# Editing a minibinder against a Helotiales S-adenosylmethionine tRNA ribosyltransferase

The target is an S-adenosylmethionine tRNA ribosyltransferase protein from Helotiales, possibly just one domain of it.

Target sequence: MSGSADLQKTIEGHINHFLWKRVPPKTFCPSEVARALTTDDLEAAGLSSWRETMPIIRQSLSTMRDNGALDVLQKGVVLEGNLGVDLENVVGPIRVRRLATE

Starting 77-residue binder: NEEEGEEALEDARDRADEILWMLAESPDKFVEALQKQYGVSADEARAHAERLQSLPEDEMFAWLVKLVMELEKKLAQ

A model of the two together, with the target as the first chain:
Amino acid sequence: MSGSADLQKTIEGHINHFLWKRVPPKTFCPSEVARALTTDDLEAAGLSSWRETMPIIRQSLSTMRDNGALDVLQKGVVLEGNLGVDLENVVGPIRVRRLATE
Amino acid sequence: NEEEGEEALEDARDRADEILWMLAESPDKFVEALQKQYGVSADEARAHAERLQSLPEDEMFAWLVKLVMELEKKLAQ
Repeated sequence: MSGSADLQKTIEGHINHFLWKRVPPKTFCPSEVARALTTDDLEAAGLSSWRETMPIIRQSLSTMRDNGALDVLQKGVVLEGNLGVDLENVVGPIRVRRLATE
Repeated sequence: NEEEGEEALEDARDRADEILWMLAESPDKFVEALQKQYGVSADEARAHAERLQSLPEDEMFAWLVKLVMELEKKLAQ
């Protein structure tokens, strides 16, 4: 089992944790996911710093948003429409929030 | 109040996480953010970025939160 696939699963687990923990209207920042990773998580994936995981986190968020699992916000506003591959069309800091499922 | 202090800390942590995300994207984004939001010179902002990047990762965030709190206090005067 490759360490890269395990890291992606771990990242998705942390995203889901924060989606659950942060009850709307509360949000979380993607960097909180990066900071939740352990040295063991990084070493298993062959990475030396959590910063190297940021592209993977961005990809996971983009996929999950496209699948309707979460919202991405900027300046308090839910971003709509096509944000590009791995959120490439989004410039500046972002927040993430659980969708209302009621 | 204790609740006001806790809210201020939570706000500073949220700001720090946003800035950390920008630093991870590029040092230039970090520098731009500090200049625009806090009026820090480019040279001072670069020094902060270099210092943050030299810290152990579990210390980096705490240092950044402290920096944000100091900068926001400065703006409030």

The target's site combines helical residues, including Ser31, Glu32, Arg35, Trp50 and Arg58, with Pro93 in a loop and Arg95 on a strand. The binder meets it mainly through helix 1, with help from helix 4. All structures and binding effects here are model predictions, so experiments could disagree.

Each trial edits the best design so far, called the parent.

## Trial 1: D17I and L20I

With D17I and L20I in helix 1, the interface is predicted to bind much worse. The parent's Asp17 hydrogen-bonds to target Ser31 and forms a salt bridge with Arg35, while its Leu20 rests against target Arg35 and Trp50. Isoleucine cannot make those polar side-chain bonds, which may matter, but the variant has no reliable pose to check.

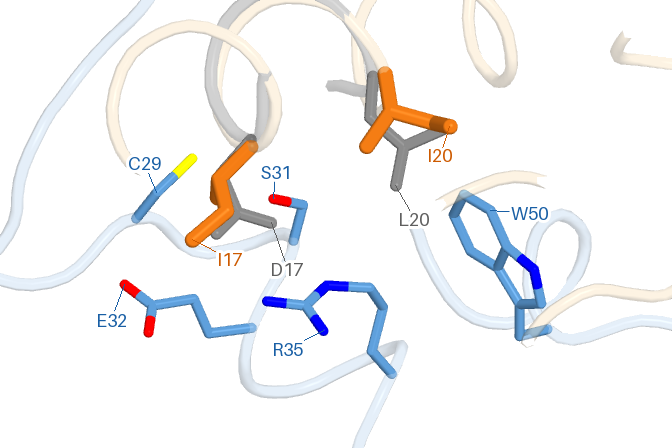
D17I and L20I overlaid on the parent's pose, with old side chains gray, new ones orange, and target residues, including Ser31, Arg35 and Trp50, blue. Here and below, any dashes link polar atoms that lie close in one sampled model; the text follows the consensus of the predictions, so the two can differ.

## Trial 2: D14S and Q53L

The computed effect of D14S and Q53L is strongly unfavorable. Binder Asp14, in helix 1, forms a salt bridge with target Arg95, whereas Gln53, in helix 3, only grazes target Arg51. Losing the charge pair is a plausible cause, though the new placement is uncertain.

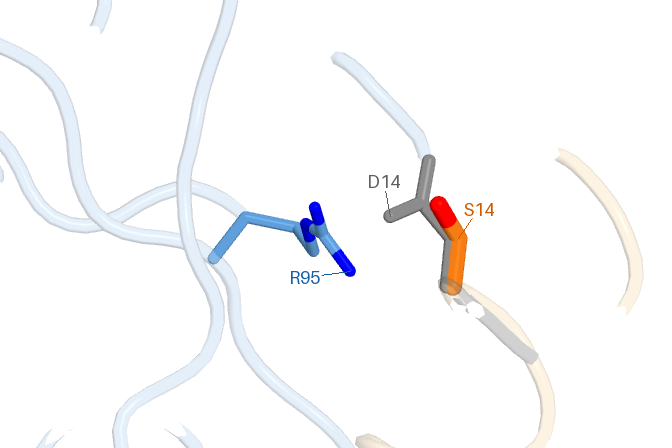
D14S overlaid on the parent's pose beside target Arg95.

## Trial 3: L20F and M22Q

Introducing L20F and M22Q lowers predicted affinity. Phenylalanine adds bulk where Leu20 meets target Trp50, and glutamine puts a polar group where helix 1's Met22 touches target Pro93. Either could disturb packing, and no dependable structure emerges.

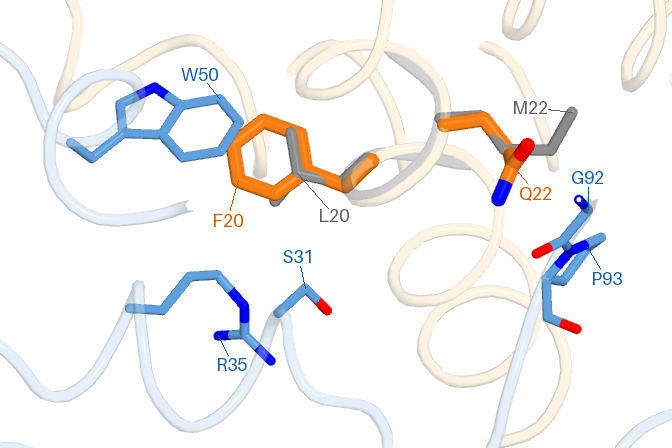
L20F and M22Q with target Arg35, Trp50 and Pro93.

## Trial 4: D17I and E57Y

Modelled binding with D17I and E57Y trails the parent's by far. Binder Glu57, in helix 4, lies against target Ser49 and Trp50 and hydrogen-bonds to the Trp50 backbone. Both edits replace a bonding carboxylate with something more hydrophobic, perhaps explaining why the docking becomes unclear.

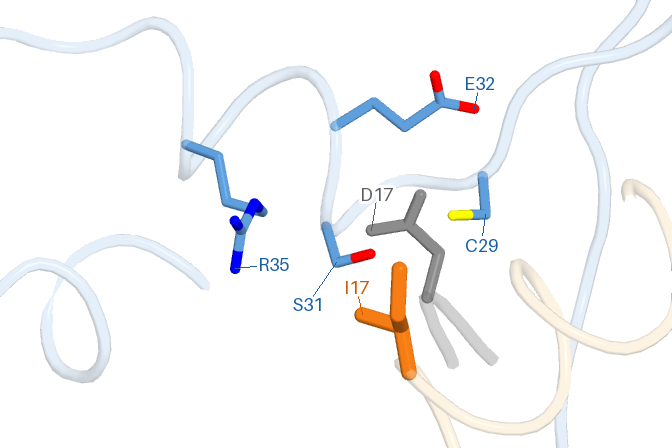
D17I with target Cys29, Ser31, Glu32 and Arg35.

## Trial 5: W21K and M22I

The short version for W21K and M22I: likely much worse binding. Binder Trp21, in helix 1, spans target Pro30, Ser31, Met54 and Arg58. Lysine lacks that broad ring and could repel Arg58, while isoleucine changes the shape offered to target Pro93. Without a trustworthy pose, both are guesses.

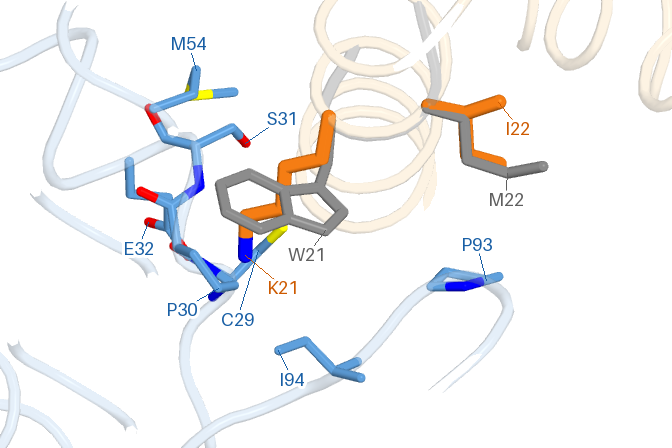
W21K and M22I overlaid on the parent's pose near target Pro30, Met54 and Pro93.

## Trial 6: D17G and E57D

The D17G and E57D variant is expected to bind worse. Glycine removes the side chain that engages target Ser31 and Arg35, and tends to loosen helices. Aspartate keeps the charge near target Trp50 with less reach. The model is too unsure of the complex to separate them.

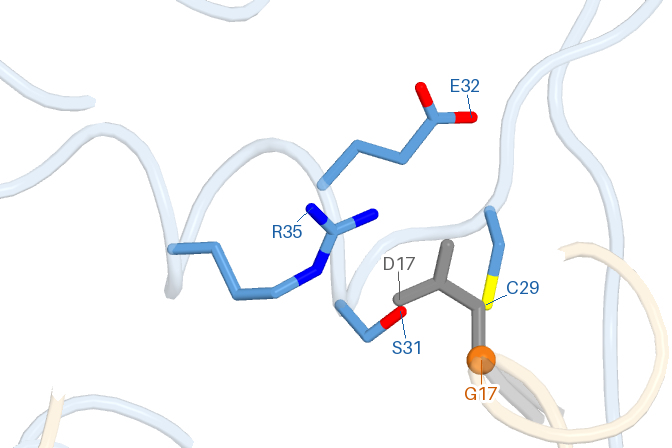
D17G with target Ser31, Glu32 and Arg35.

## Trial 7: D17Y and E57R

D17Y with E57R has a strongly unfavorable predicted effect. Tyrosine may crowd the space by target Ser31, and arginine cannot accept a hydrogen bond from the target's Trp50 backbone as glutamate can. The new contacts are unresolved.

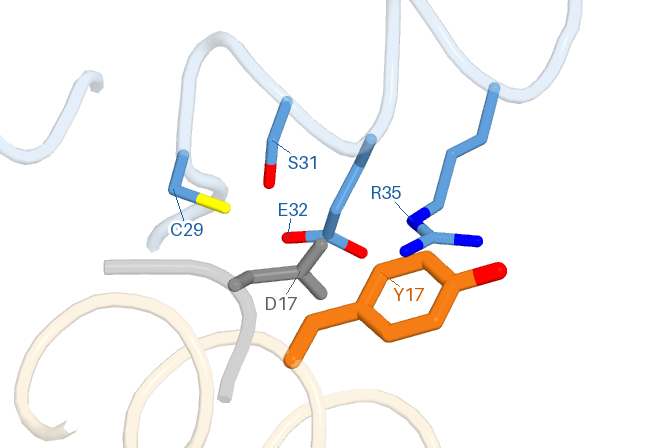
D17Y with target Cys29, Ser31 and Arg35.

## Trial 8: D14N and K29L

Introducing D14N and K29L reduces computed affinity. Asparagine keeps aspartate's size but cannot form its salt bridge to target Arg95. Binder Lys29, in helix 2, merely brushes target Val91, so the lost charge at 14 is the likelier suspect, though no firm pose confirms it.

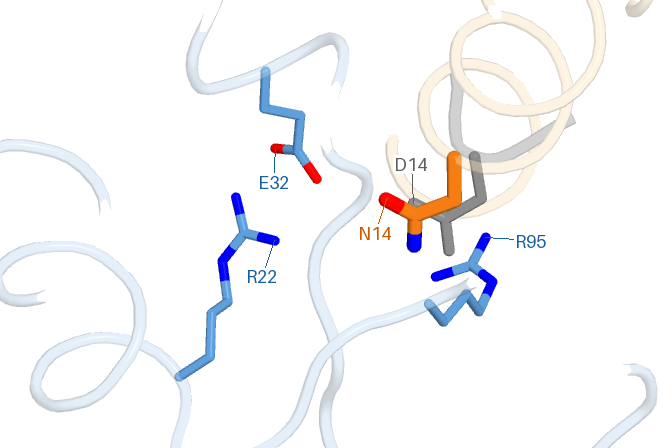
D14N with target Arg22, Glu32 and Arg95.

## Trial 9: D17Q and M60W

Predicted binding with D17Q and M60W falls short of the parent's. Glutamine is polar but may be too long for aspartate's place at target Ser31. Tryptophan adds bulk in helix 4, where Met60 hardly reaches target Arg51. The resulting fit is uncertain.

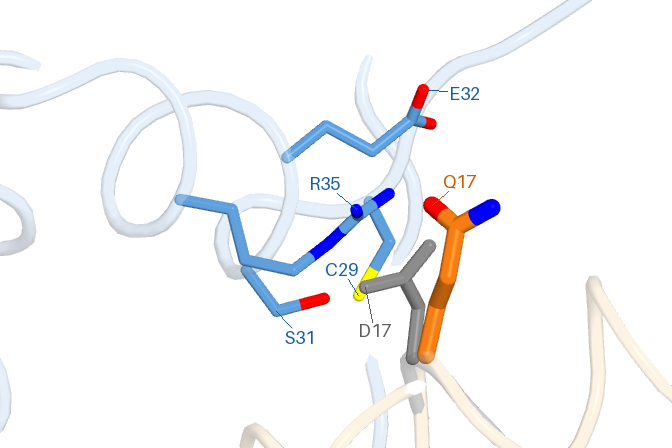
D17Q with target Ser31, Glu32 and Arg35.

## Trial 10: D14E and L20P

For D14E and L20P, expect much worse binding. Glutamate retains the charge facing target Arg95, but proline takes away leucine's contact surface for target Trp50 and probably kinks helix 1. No convincing complex is found.

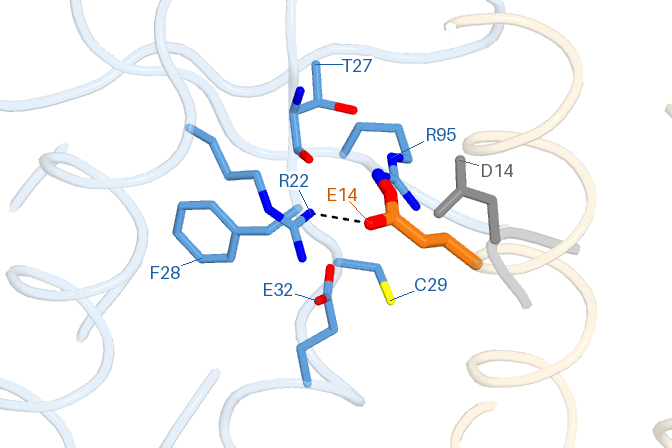
D14E with target Arg22, Glu32 and Arg95.

## Trial 11: E18S and E57Q

The E18S and E57Q interface is modelled as weaker. Binder Glu18, in helix 1, touches target Pro93 and pairs with Arg95, a salt bridge serine cannot make. Glutamine could still bond to the target's Trp50 backbone, but the pose is too doubtful to tell.

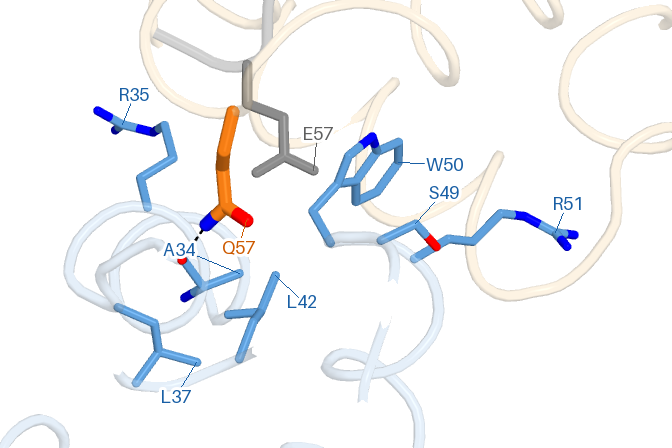
E57Q with target Ser49, Trp50 and Arg51.

## Trial 12: D14E and L20K

The computed effect of D14E and L20K is sharply negative. Lysine brings a positive charge to where Leu20 touches target Arg35, so repulsion is plausible. The longer acid at 14 might also sit differently against target Arg95, but neither placement is established.

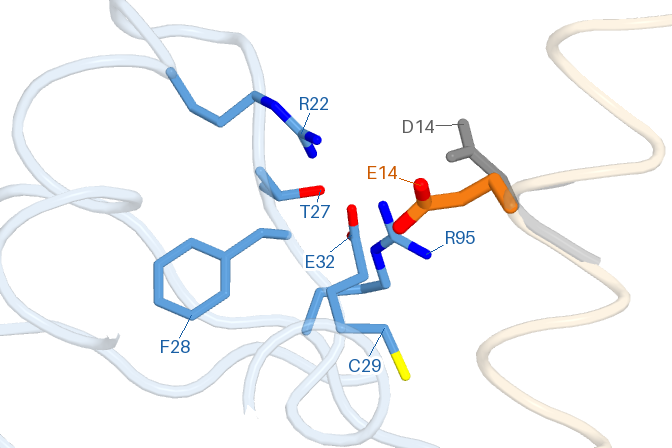
D14E overlaid on the parent's pose near target Glu32 and Arg95.

## Trial 13: L20F and E57Y

Adding L20F and E57Y lowers expected affinity. Both original residues touch target Trp50, and two aromatic rings may overfill that region while giving up Glu57's carboxylate. There is no settled structure to test this against.

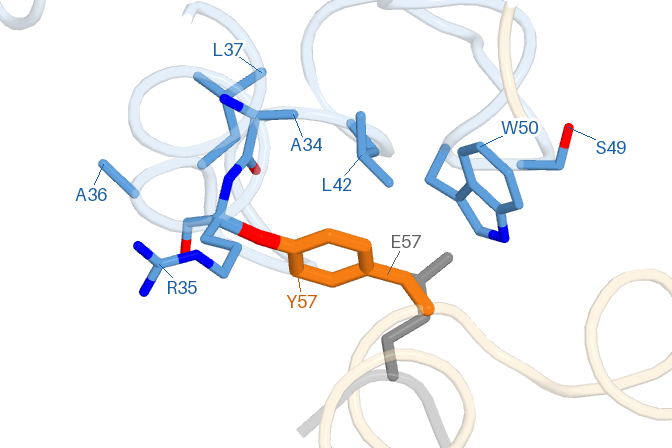
E57Y with target Arg35, Ser49 and Trp50.

## Trial 14: D14S and F61W

Modelled binding with D14S and F61W lags far behind the parent's. Serine again gives up the salt bridge to target Arg95, and tryptophan enlarges the helix 4 ring lying against target Arg35. With the docking unresolved, either could be responsible.

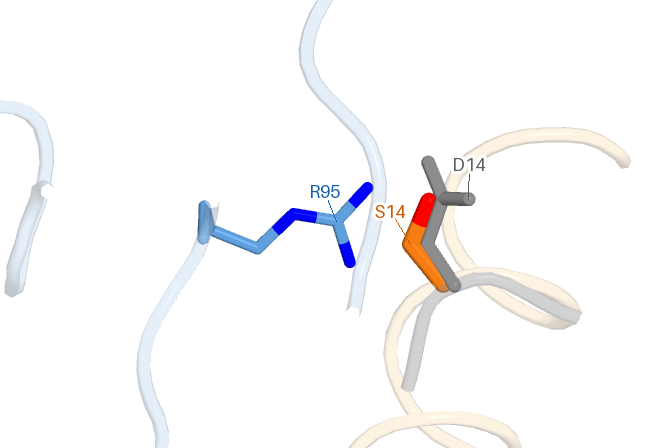
D14S overlaid on the parent's pose next to target Arg95.

## Trial 15: K29F and F61D

In short, K29F and F61D likely bind much worse. Aspartate could attract target Arg35 in principle, but lacks the flat face Phe61 offers it. Position 29 is peripheral, although its new ring may contribute. The variant has no dependable pose, and the starting design remains the parent.

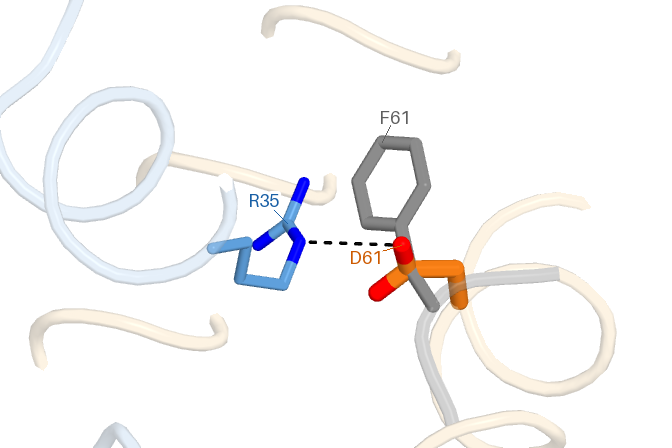
F61D with target Arg35.

## Trial 16: M22W and D58K

The M22W and D58K variant is predicted to bind much better. Where Met22 touches only target Pro93, Trp22 covers both Gly92 and Pro93. Binder Trp21 also picks up those two residues while leaving target Met54, and binder Leu23 gains a backbone hydrogen bond with target Arg51.

Flat rings suit glycine's exposed backbone and proline's ring, so Trp22 is the likelier driver. Position 58, in helix 4, has no lasting target contact before or after, though an indirect effect is possible. Both edits carry forward into the new parent.

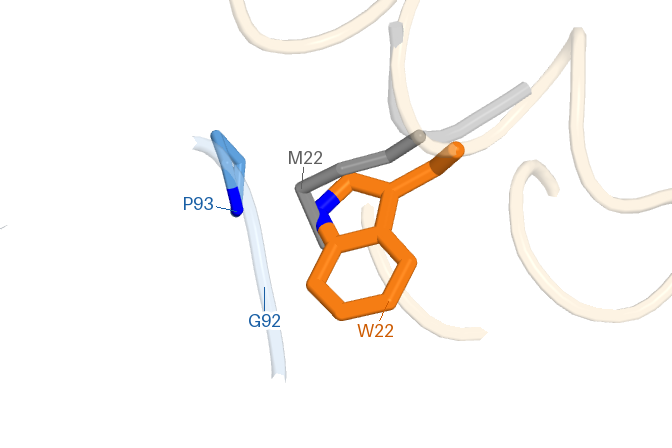
M22W with target Gly92 and Pro93.

## Trial 17: E2P and L23M

The computed effect of E2P and L23M, both in helix 1, is favorable. Position 2 stays clear of the target, and Met23 keeps leucine's contact with target Trp50 and backbone bond with Arg51. Relative to the parent, binder Glu57 regains its contacts with target Ser49 and the Trp50 backbone.

Flexible methionine may let this region settle, and proline is often tolerated at a helix start, but the edited residues' contacts don't explain the gain. Both edits are kept.

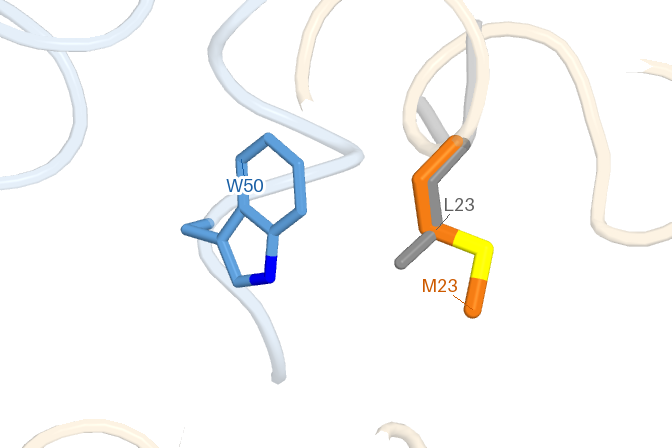
L23M with target Trp50.

## Trial 18: D17N and E57D

Introducing D17N and E57D raises predicted affinity. Asn17 still lies against target Cys29 and Glu32 and keeps the backbone bond with Ser31. It loses the other Ser31 hydrogen bond and trades the Arg35 salt bridge for a hydrogen bond, but no longer places a negative charge beside Glu32. That relief, at unchanged size, may be what helps.

Asp57 keeps its hold on target Trp50 and lets go of Ser49. Binder Met60 now touches target Arg35, while binder Asp14 loses its packing against Arg95 but keeps the salt bridge. E57D also appears in trial 6, with another partner and parent, so its own effect is unknown. Both edits stay.

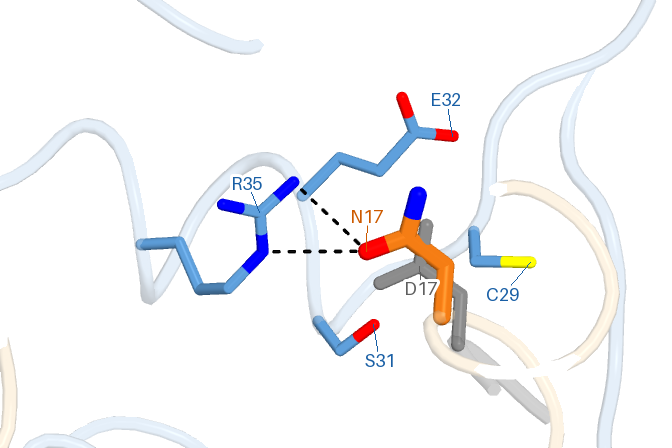
D17N with target Cys29, Ser31, Glu32 and Arg35.

## What this target wants from a binder

The best design comes from trial 18 and carries E2P, D17N, M22W, L23M, E57D and D58K. It has a confidently modelled interface and is predicted to bind much better than the start.

Final sequence: NPEEGEEALEDARDRANEILWWMAESPDKFVEALQKQYGVSADEARAHAERLQSLPDKEMFAWLVKLVMELEKKLAQ

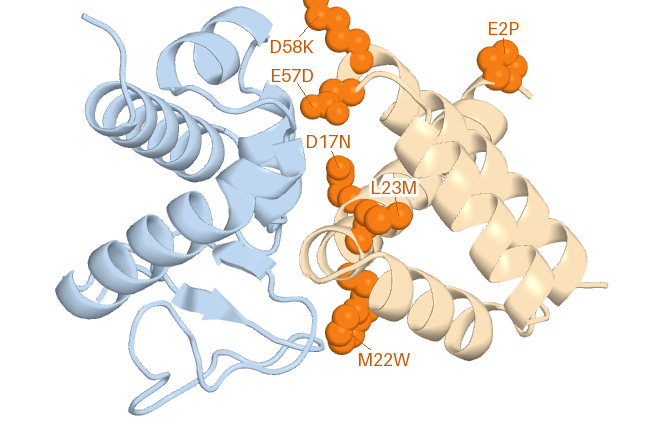
The final complex, with the target pale blue, the binder pale orange and side chains that differ from the start as orange spheres.

Every trial pairs two edits, so preferences at single positions are inferences. The predictions favor tryptophans at binder positions 21 and 22 over target Gly92 and Pro93, and a short, neutral polar residue at 17 between target Ser31, Glu32 and Arg35. They also favor keeping Asp14 and Glu18 for target Arg95. Binder Glu25 pairs with target Arg58 but is untested.

Around target Trp50, the favored arrangement is Leu20, Met23 and Ala24, with a short acid at 57 bonding to the backbone. Binder Met60 and Phe61 cover target Arg35.

The predictions argue against bulky or hydrophobic residues or glycine at 17, replacing Leu20, Trp21 or Phe61, removing the acids facing target Arg95, and putting tyrosine or arginine at 57.